# Shaping a nanobody against a DUF3906 protein

The target is a DUF3906 family protein from Bacillales, possibly just one domain of it.

Target sequence: MSKQEELFLYRVQVKEETKGTMYIVVLAPSDEKAFAFAEQELERHMIVTPKVKEWLLLEKRRVHSGSGYVIDPTETE

Starting nanobody: QVQLQESGGGSVQAGGSLKLSCAASGRLSSNRAMGWFRQAPGQDREFVATITWSGTRFYADSVKGRFTISRDNAKNTGYLQMNSLKPEDTAVYYCAARPWDGDPDSPEDDYWGQGTQVTVSS

Modelled complex:
Amino acid sequence: MSKQEELFLYRVQVKEETKGTMYIVVLAPSDEKAFAFAEQELERHMIVTPKVKEWLLLEKRRVHSGSGYVIDPTETE
Amino acid sequence: QVQLQESGGGSVQAGGSLKLSCAASGRLSSNRAMGWFRQAPGQDREFVATITWSGTRFYADSVKGRFTISRDNAKNTGYLQMNSLKPEDTAVYYCAARPWDGDPDSPEDDYWGQGTQVTVSS
Repeated sequence: MSKQEELFLYRVQVKEETKGTMYIVVLAPSDEKAFAFAEQELERHMIVTPKVKEWLLLEKRRVHSGSGYVIDPTETE
Repeated sequence: QVQLQESGGGSVQAGGSLKLSCAASGRLSSNRAMGWFRQAPGQDREFVATITWSGTRFYADSVKGRFTISRDNAKNTGYLQMNSLKPEDTAVYYCAARPWDGDPDSPEDDYWGQGTQVTVSS
């Protein structure tokens, strides 16, 4: 194990049957942990078990001072 | 210790299809997701898709609608169906079987295959 664990900022998209499209941001050292954390965050957010068949990884960024992203709901790409 | 072996790579023209397979040498535990990653020359390894034991699928936005990940838990084998291939999909594709838990300190090892070349010509 290295002296310093590297973290990444992940942004994922999910379509849940009842709530529709949601976006989840997590910090994690790897892709698989990020997906597991995102599932946990969605479960924590919802009173009932979420019903989701697939997720999209939209963005992964290294974390350092000044890391961040803009959420622009008018962007259509 | 489990070993992963990819197969199904090769050369195709743009618009073509390939199906990749990843066979594990032994039984994978139910806490492991099977995933595909790719690396083009001079670039970092890029996430492509992951499927959990229970069948929940995760995709990179760049492959949504063109690639389908699946797995057969009884055979310890994962699959990546790649349709509508583009020259930008050219890369070495790696299979991985990695722990799927919420524990950031999980001690379990990642398993990785050796990679299979996919080349898409225009």

The starting design lays CDR2 along a target strand, with binder R57, Y59 and framework D61 making backbone hydrogen bonds to target K53, W55 and L57. Binder F47 and F58 rest on target F35, in the neighboring helix. CDR3 covers that helix, with W100 lying across it and R98 and D101 pairing with target E32 and K33, respectively.

All structures and binding outcomes here are computed, and none has been measured. Residues are numbered sequentially along each chain, without an antibody numbering scheme, and every substitution is in the binder.

## Trial 1: R57Y and D103N

With R57Y and D103N, predicted affinity decreases relative to the starting design. Binder R57 bonds to the target strand and D103 to target K33, both through backbone hydrogen bonds. Such bonds could in principle survive new side chains, but the variant has no reliable pose, so the cause is unclear. The starting design remains the running best.

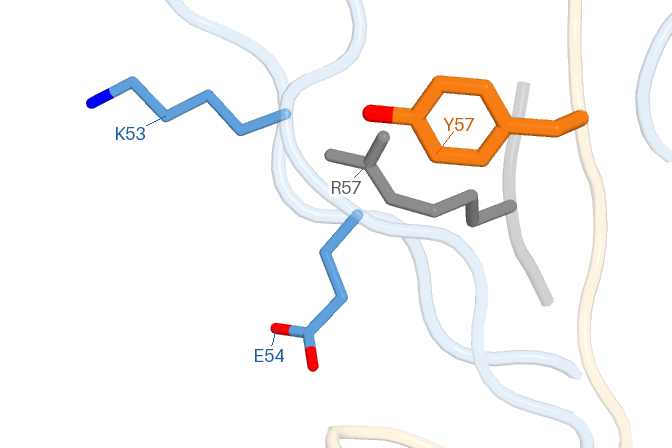
R57Y beside target K53 and E54, with the old side chain gray, the new one orange and target residues blue. The close-ups each come from a single predicted structure, whose polar contacts are dashed; some don't hold up in repeat predictions, and the text doesn't count them.

## Trial 2: T52K and Y59Q

T52K and Y59Q move predicted binding upward. In CDR2, T52 has no stable contact, whereas lysine forms a salt bridge with target E39. Q59 keeps the backbone pairing, trades packing on target E54 for a hydrogen bond to it, and packs against target L56.

Both polar side chains plausibly suit these acidic partners, though their contributions cannot be separated. CDR3 loses some contacts with target E32 and K33, but the pair carries forward.

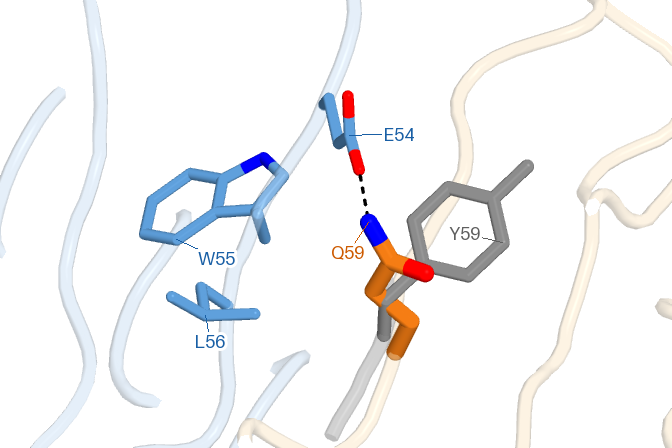
Y59Q with target E54, W55 and L56.

## Trial 3: Q59Y and R98T

Once Q59Y and R98T are made, the binder is expected to grip far more loosely than the running best. No dependable pose emerges. Tyrosine replaces the glutamine that bonds to target E54, and threonine cannot form R98's salt bridge with target E32. The starting design docks with Y59, which casts some suspicion on R98T. Neither is kept.

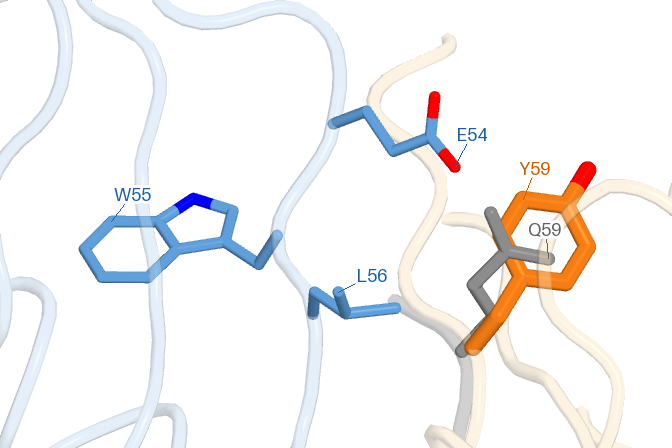
Q59Y laid onto the earlier design's pose, near target E54, W55 and L56.

## Trial 4: F58G

F58G has far lower computed affinity than the running best. The binder's phenylalanine packs against target F35, E39 and W55, spanning helix and strand, and with glycine the model finds no convincing placement. Removing the ring probably empties a central hydrophobic contact and may also loosen the CDR2 backbone. F58 stays.

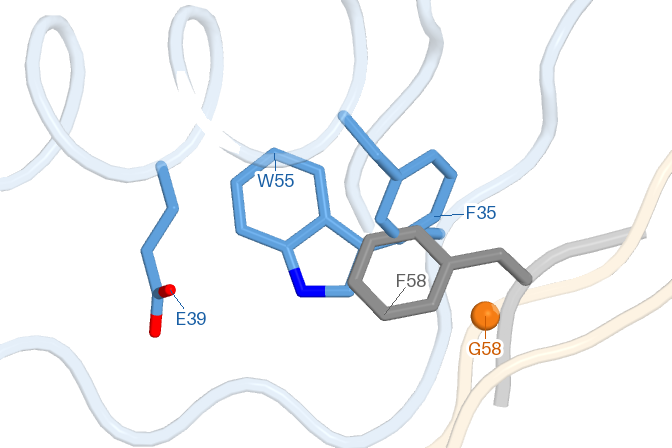
F58G with target F35, E39 and W55.

## Trial 5: T56S

With T56S, predicted affinity decreases sharply relative to the running best, and the pose becomes uncertain. Binder T56 only grazes target V52, K53 and W55, so its contacts do not explain the result. Threonine's branched side chain may help shape CDR2 for strand pairing. T56 stays.

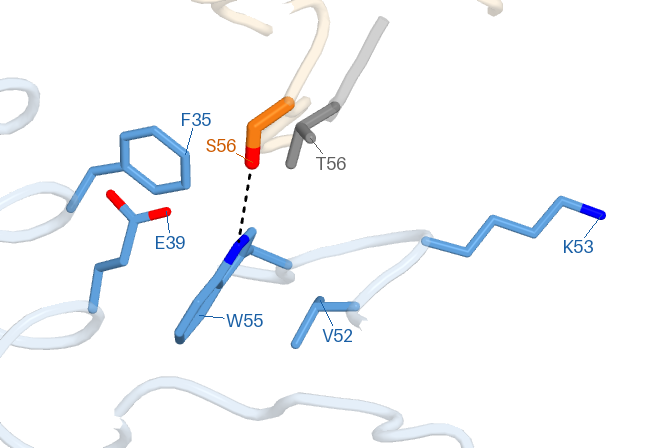
T56S among target F35, E39, V52, K53 and W55.

## Trial 6: R98H

R98H leaves predicted binding about level with the running best. Histidine still packs against target E32 but loses the salt bridge, and binder D110 now sits near that like-charged glutamate. Meanwhile, binder D101 and D103 regain their bonds to target K33. These shifts may offset each other, and R98 is retained.

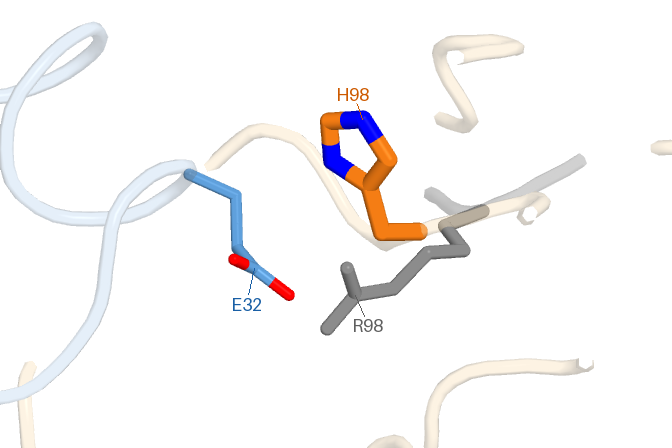
R98H beside target E32.

## Trial 7: R57L and D101S

Once R57L and D101S are made, the binder is expected to grip more tightly than the running best. Leucine preserves the backbone bonds to target K53 and W55 and adds packing against target E54. It also removes a positive charge near target K53, which may help. Position 101 in CDR3 has no lasting contact before or after. The visible gain is at 57, but credit belongs to the pair, and both carry forward.

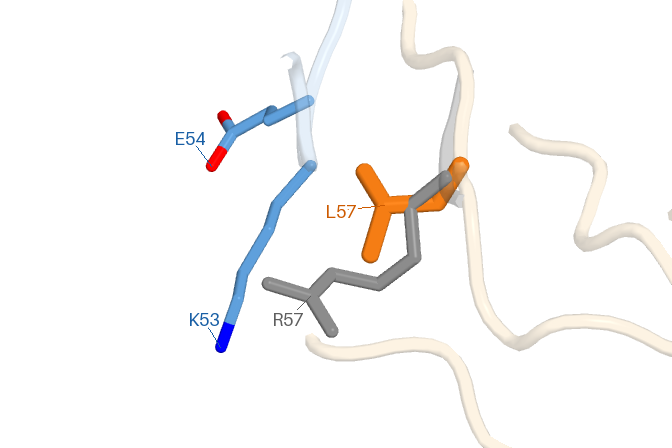
R57L with target K53 and E54.

## Trial 8: T50A and T56F

The T50A and T56F variant has far lower computed affinity than the running best, with no trustworthy pose. Alanine shortens a CDR2 side chain that packs on target F35, while phenylalanine puts a large ring where T56 lightly brushes the target. Lost packing or crowding could be responsible. Both threonines stay.

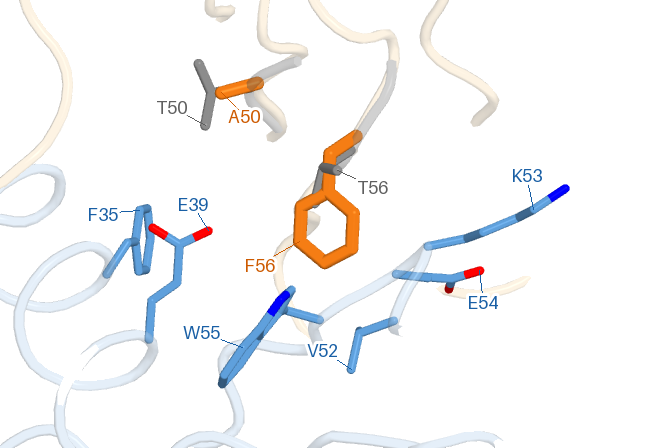
T56F and T50A laid onto the earlier design's pose, with target F35, E39, V52, K53, E54 and W55.

## Trial 9: L57Q and G102N

With L57Q and G102N, predicted affinity decreases steeply relative to the running best. The binder shifts, and Q57 has neither leucine's backbone bonds nor its packing on target E54. N102 merely skims target K33 and F37, little more than glycine does.

Binder F47, T50 and F58 lose contacts with target L57, F35 and E39, respectively, while binder F37 and F47 settle against target E32. The disrupted strand pairing probably matters, whichever substitution triggers it. Both are dropped.

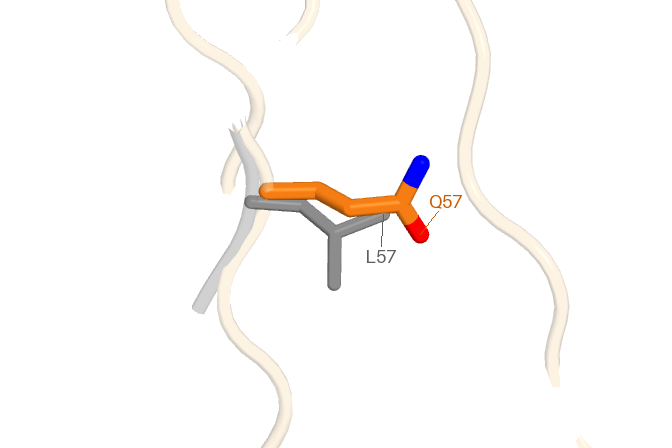
L57Q, with the old binder laid onto the new pose and no target residue close enough to draw.

## Trial 10: T56R and L57E

T56R and L57E send predicted binding sharply downward, leaving no credible pose. Arginine brings length and charge to a position of only glancing contact. Glutamate replaces the leucine that lies against target E54, where like charges could repel. Either might upset the strand pairing, and neither is kept.

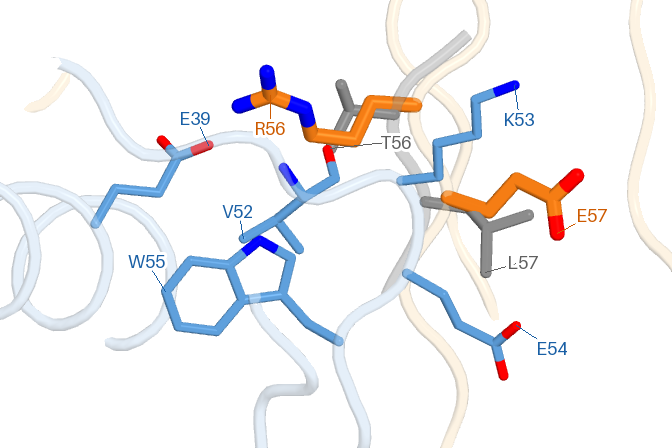
T56R and L57E laid onto the earlier design's pose, with target E39, V52, K53, E54 and W55.

## Trial 11: L57P and F58L

Once L57P and F58L are made, the binder is expected to grip far more loosely than the running best. It cannot be placed reliably. Proline lacks the backbone NH that strand pairing uses, and leucine may fill the space between target F35 and W55 less well than phenylalanine. The running best is unchanged.

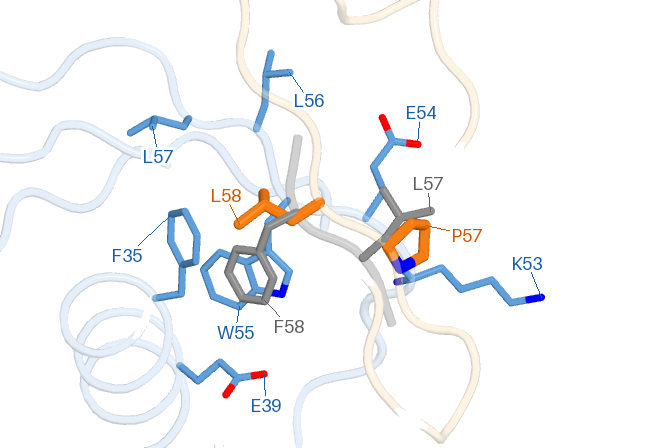
F58L and L57P laid onto the earlier design's pose, with target F35, E39, K53, E54, W55, L56 and L57.

## Trial 12: F58Y and W100Y

The F58Y and W100Y variant has far lower computed affinity than the running best. Binder Y58 keeps phenylalanine's packing and adds a hydrogen bond to target E39. Binder Y100 only brushes target E32 and A36, giving up tryptophan's packing on E32, F35 and E39 and its hydrogen bond to E39. Poorer coverage of the helix seems the likelier cause, though it is not isolated. Both are discarded.

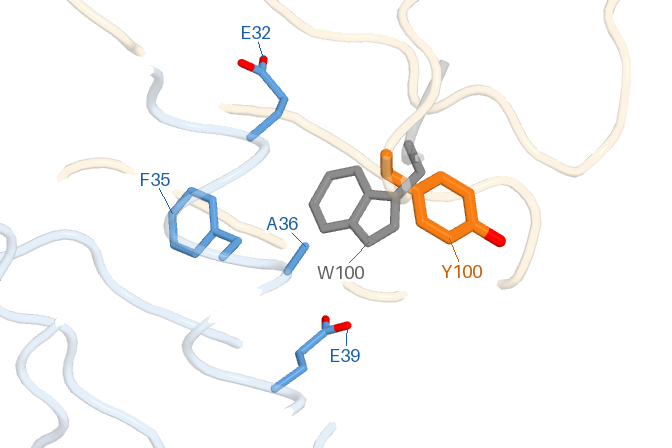
W100Y with target E32, F35, A36 and E39.

## Trial 13: F58Y and R98T

With F58Y and R98T, predicted affinity decreases greatly relative to the running best, and no clear pose remains. Tyrosine adds a hydroxyl to the ring that rests on target F35 and W55. Threonine may be too short to reach target E32, which both arginine and histidine touch. Each substitution has now featured in two poor variants, always with a partner, so blame is uncertain. Neither carries forward.

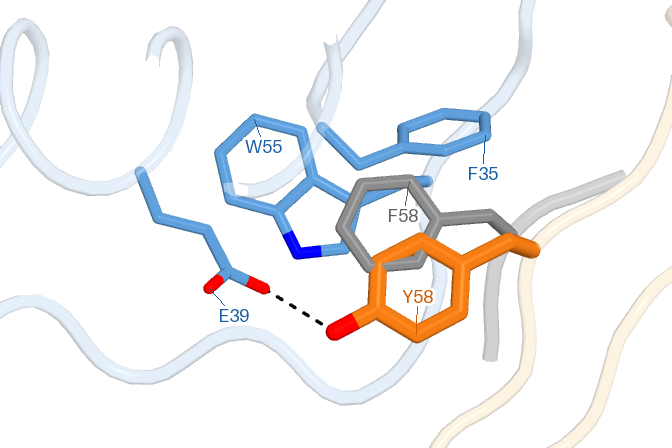
F58Y with target F35, E39 and W55.

## Trial 14: G102V and P104D

G102V and P104D move predicted binding upward. In CDR3, G102 hardly reaches target K33, whereas valine packs against target A36 and F37, a nonpolar patch that should suit it. D104, like the proline before it, only grazes target K33.

Binder S101 and D103 also gain backbone hydrogen bonds to target K33, and binder K52 packs against target E39, suggesting a better-seated interface. Both substitutions carry forward and share the credit.

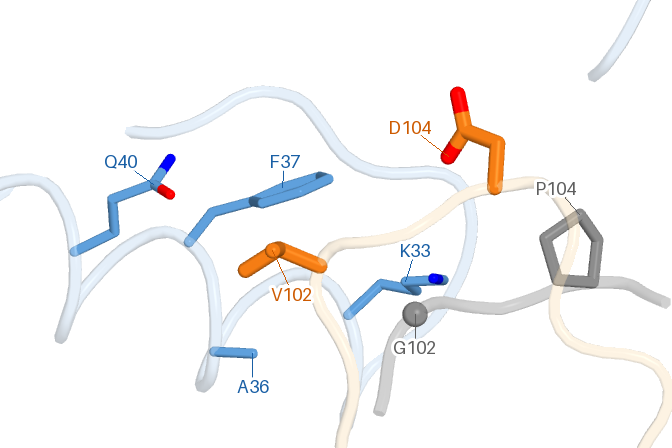
G102V and P104D with target K33, A36, F37 and Q40.

## Trial 15: T56E and Q59N

Once T56E and Q59N are made, the binder is expected to grip far more loosely than the running best. The pose is unresolved. Glutamate replaces the lightly touching threonine near target E39, risking repulsion. Asparagine is one carbon shorter than glutamine and may miss the hydrogen bond to target E54. Both are dropped.

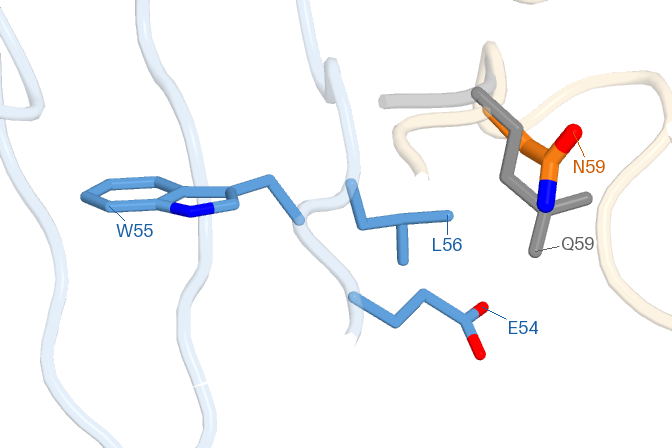
Q59N laid onto the earlier design's pose, with target E54, W55 and L56.

## Trial 16: W100I

W100I has higher computed affinity than the running best. Isoleucine keeps tryptophan's packing on target E32, F35 and A36 but gives up its contacts with E39, hydrogen bond included. Binder K52 also stops packing on target E39, though their salt bridge remains, and binder V102 gains a backbone hydrogen bond to target K33.

This substitution stands alone, so the gain is its own. A compact hydrophobic side chain may let CDR3 settle better against the helix. It is kept.

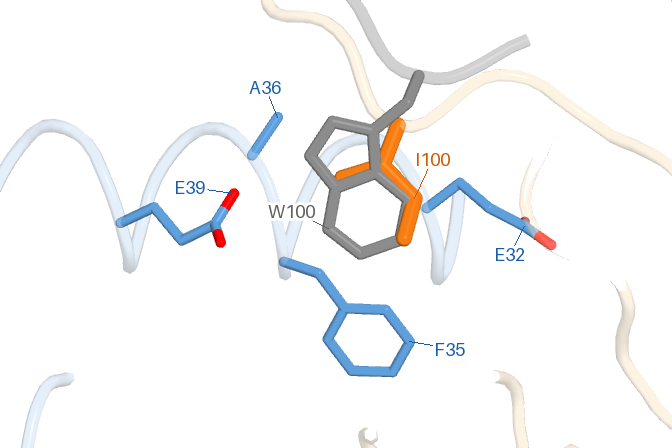
W100I with target E32, F35, A36 and E39.

## What this target wants

The overall best comes from trial 16 and is predicted to bind far better than the start, with a confidently modelled interface. It carries T52K, R57L, Y59Q, W100I, D101S, G102V and P104D.

Final sequence: QVQLQESGGGSVQAGGSLKLSCAASGRLSSNRAMGWFRQAPGQDREFVATIKWSGTLFQADSVKGRFTISRDNAKNTGYLQMNSLKPEDTAVYYCAARPISVDDDSPEDDYWGQGTQVTVSS

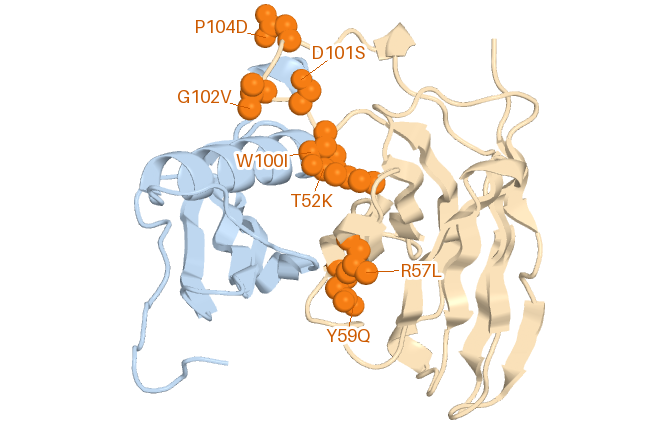
The final complex, with the target pale blue, the binder pale orange and side chains that differ from the start as orange spheres.

The predictions favor backbone pairing between binder positions 57, 59 and 61 and target K53, W55 and L57. Beside that pairing, they favor leucine at 57, glutamine at 59 to reach target E54, and phenylalanine at 58 against target F35 and W55. Binder F47 and T50 add packing on target F35.

On the helix, the favored binder has compact hydrophobic residues at 100 and 102, covering target F35, A36 and F37, while positions 101 to 103 make backbone hydrogen bonds to target K33. Binder K52 and R98 meet target E39 and E32, although histidine does about as well at 98. In the framework, D44 and K64 form salt bridges with target R62 and E54.

The predictions argue against stripping the ring from binder position 58 or replacing T56, where even serine fares badly despite the sparse contacts. Proline, glutamate or glutamine at 57, threonine at 98 and tyrosine at 100 also look risky, though each was tested only alongside another substitution.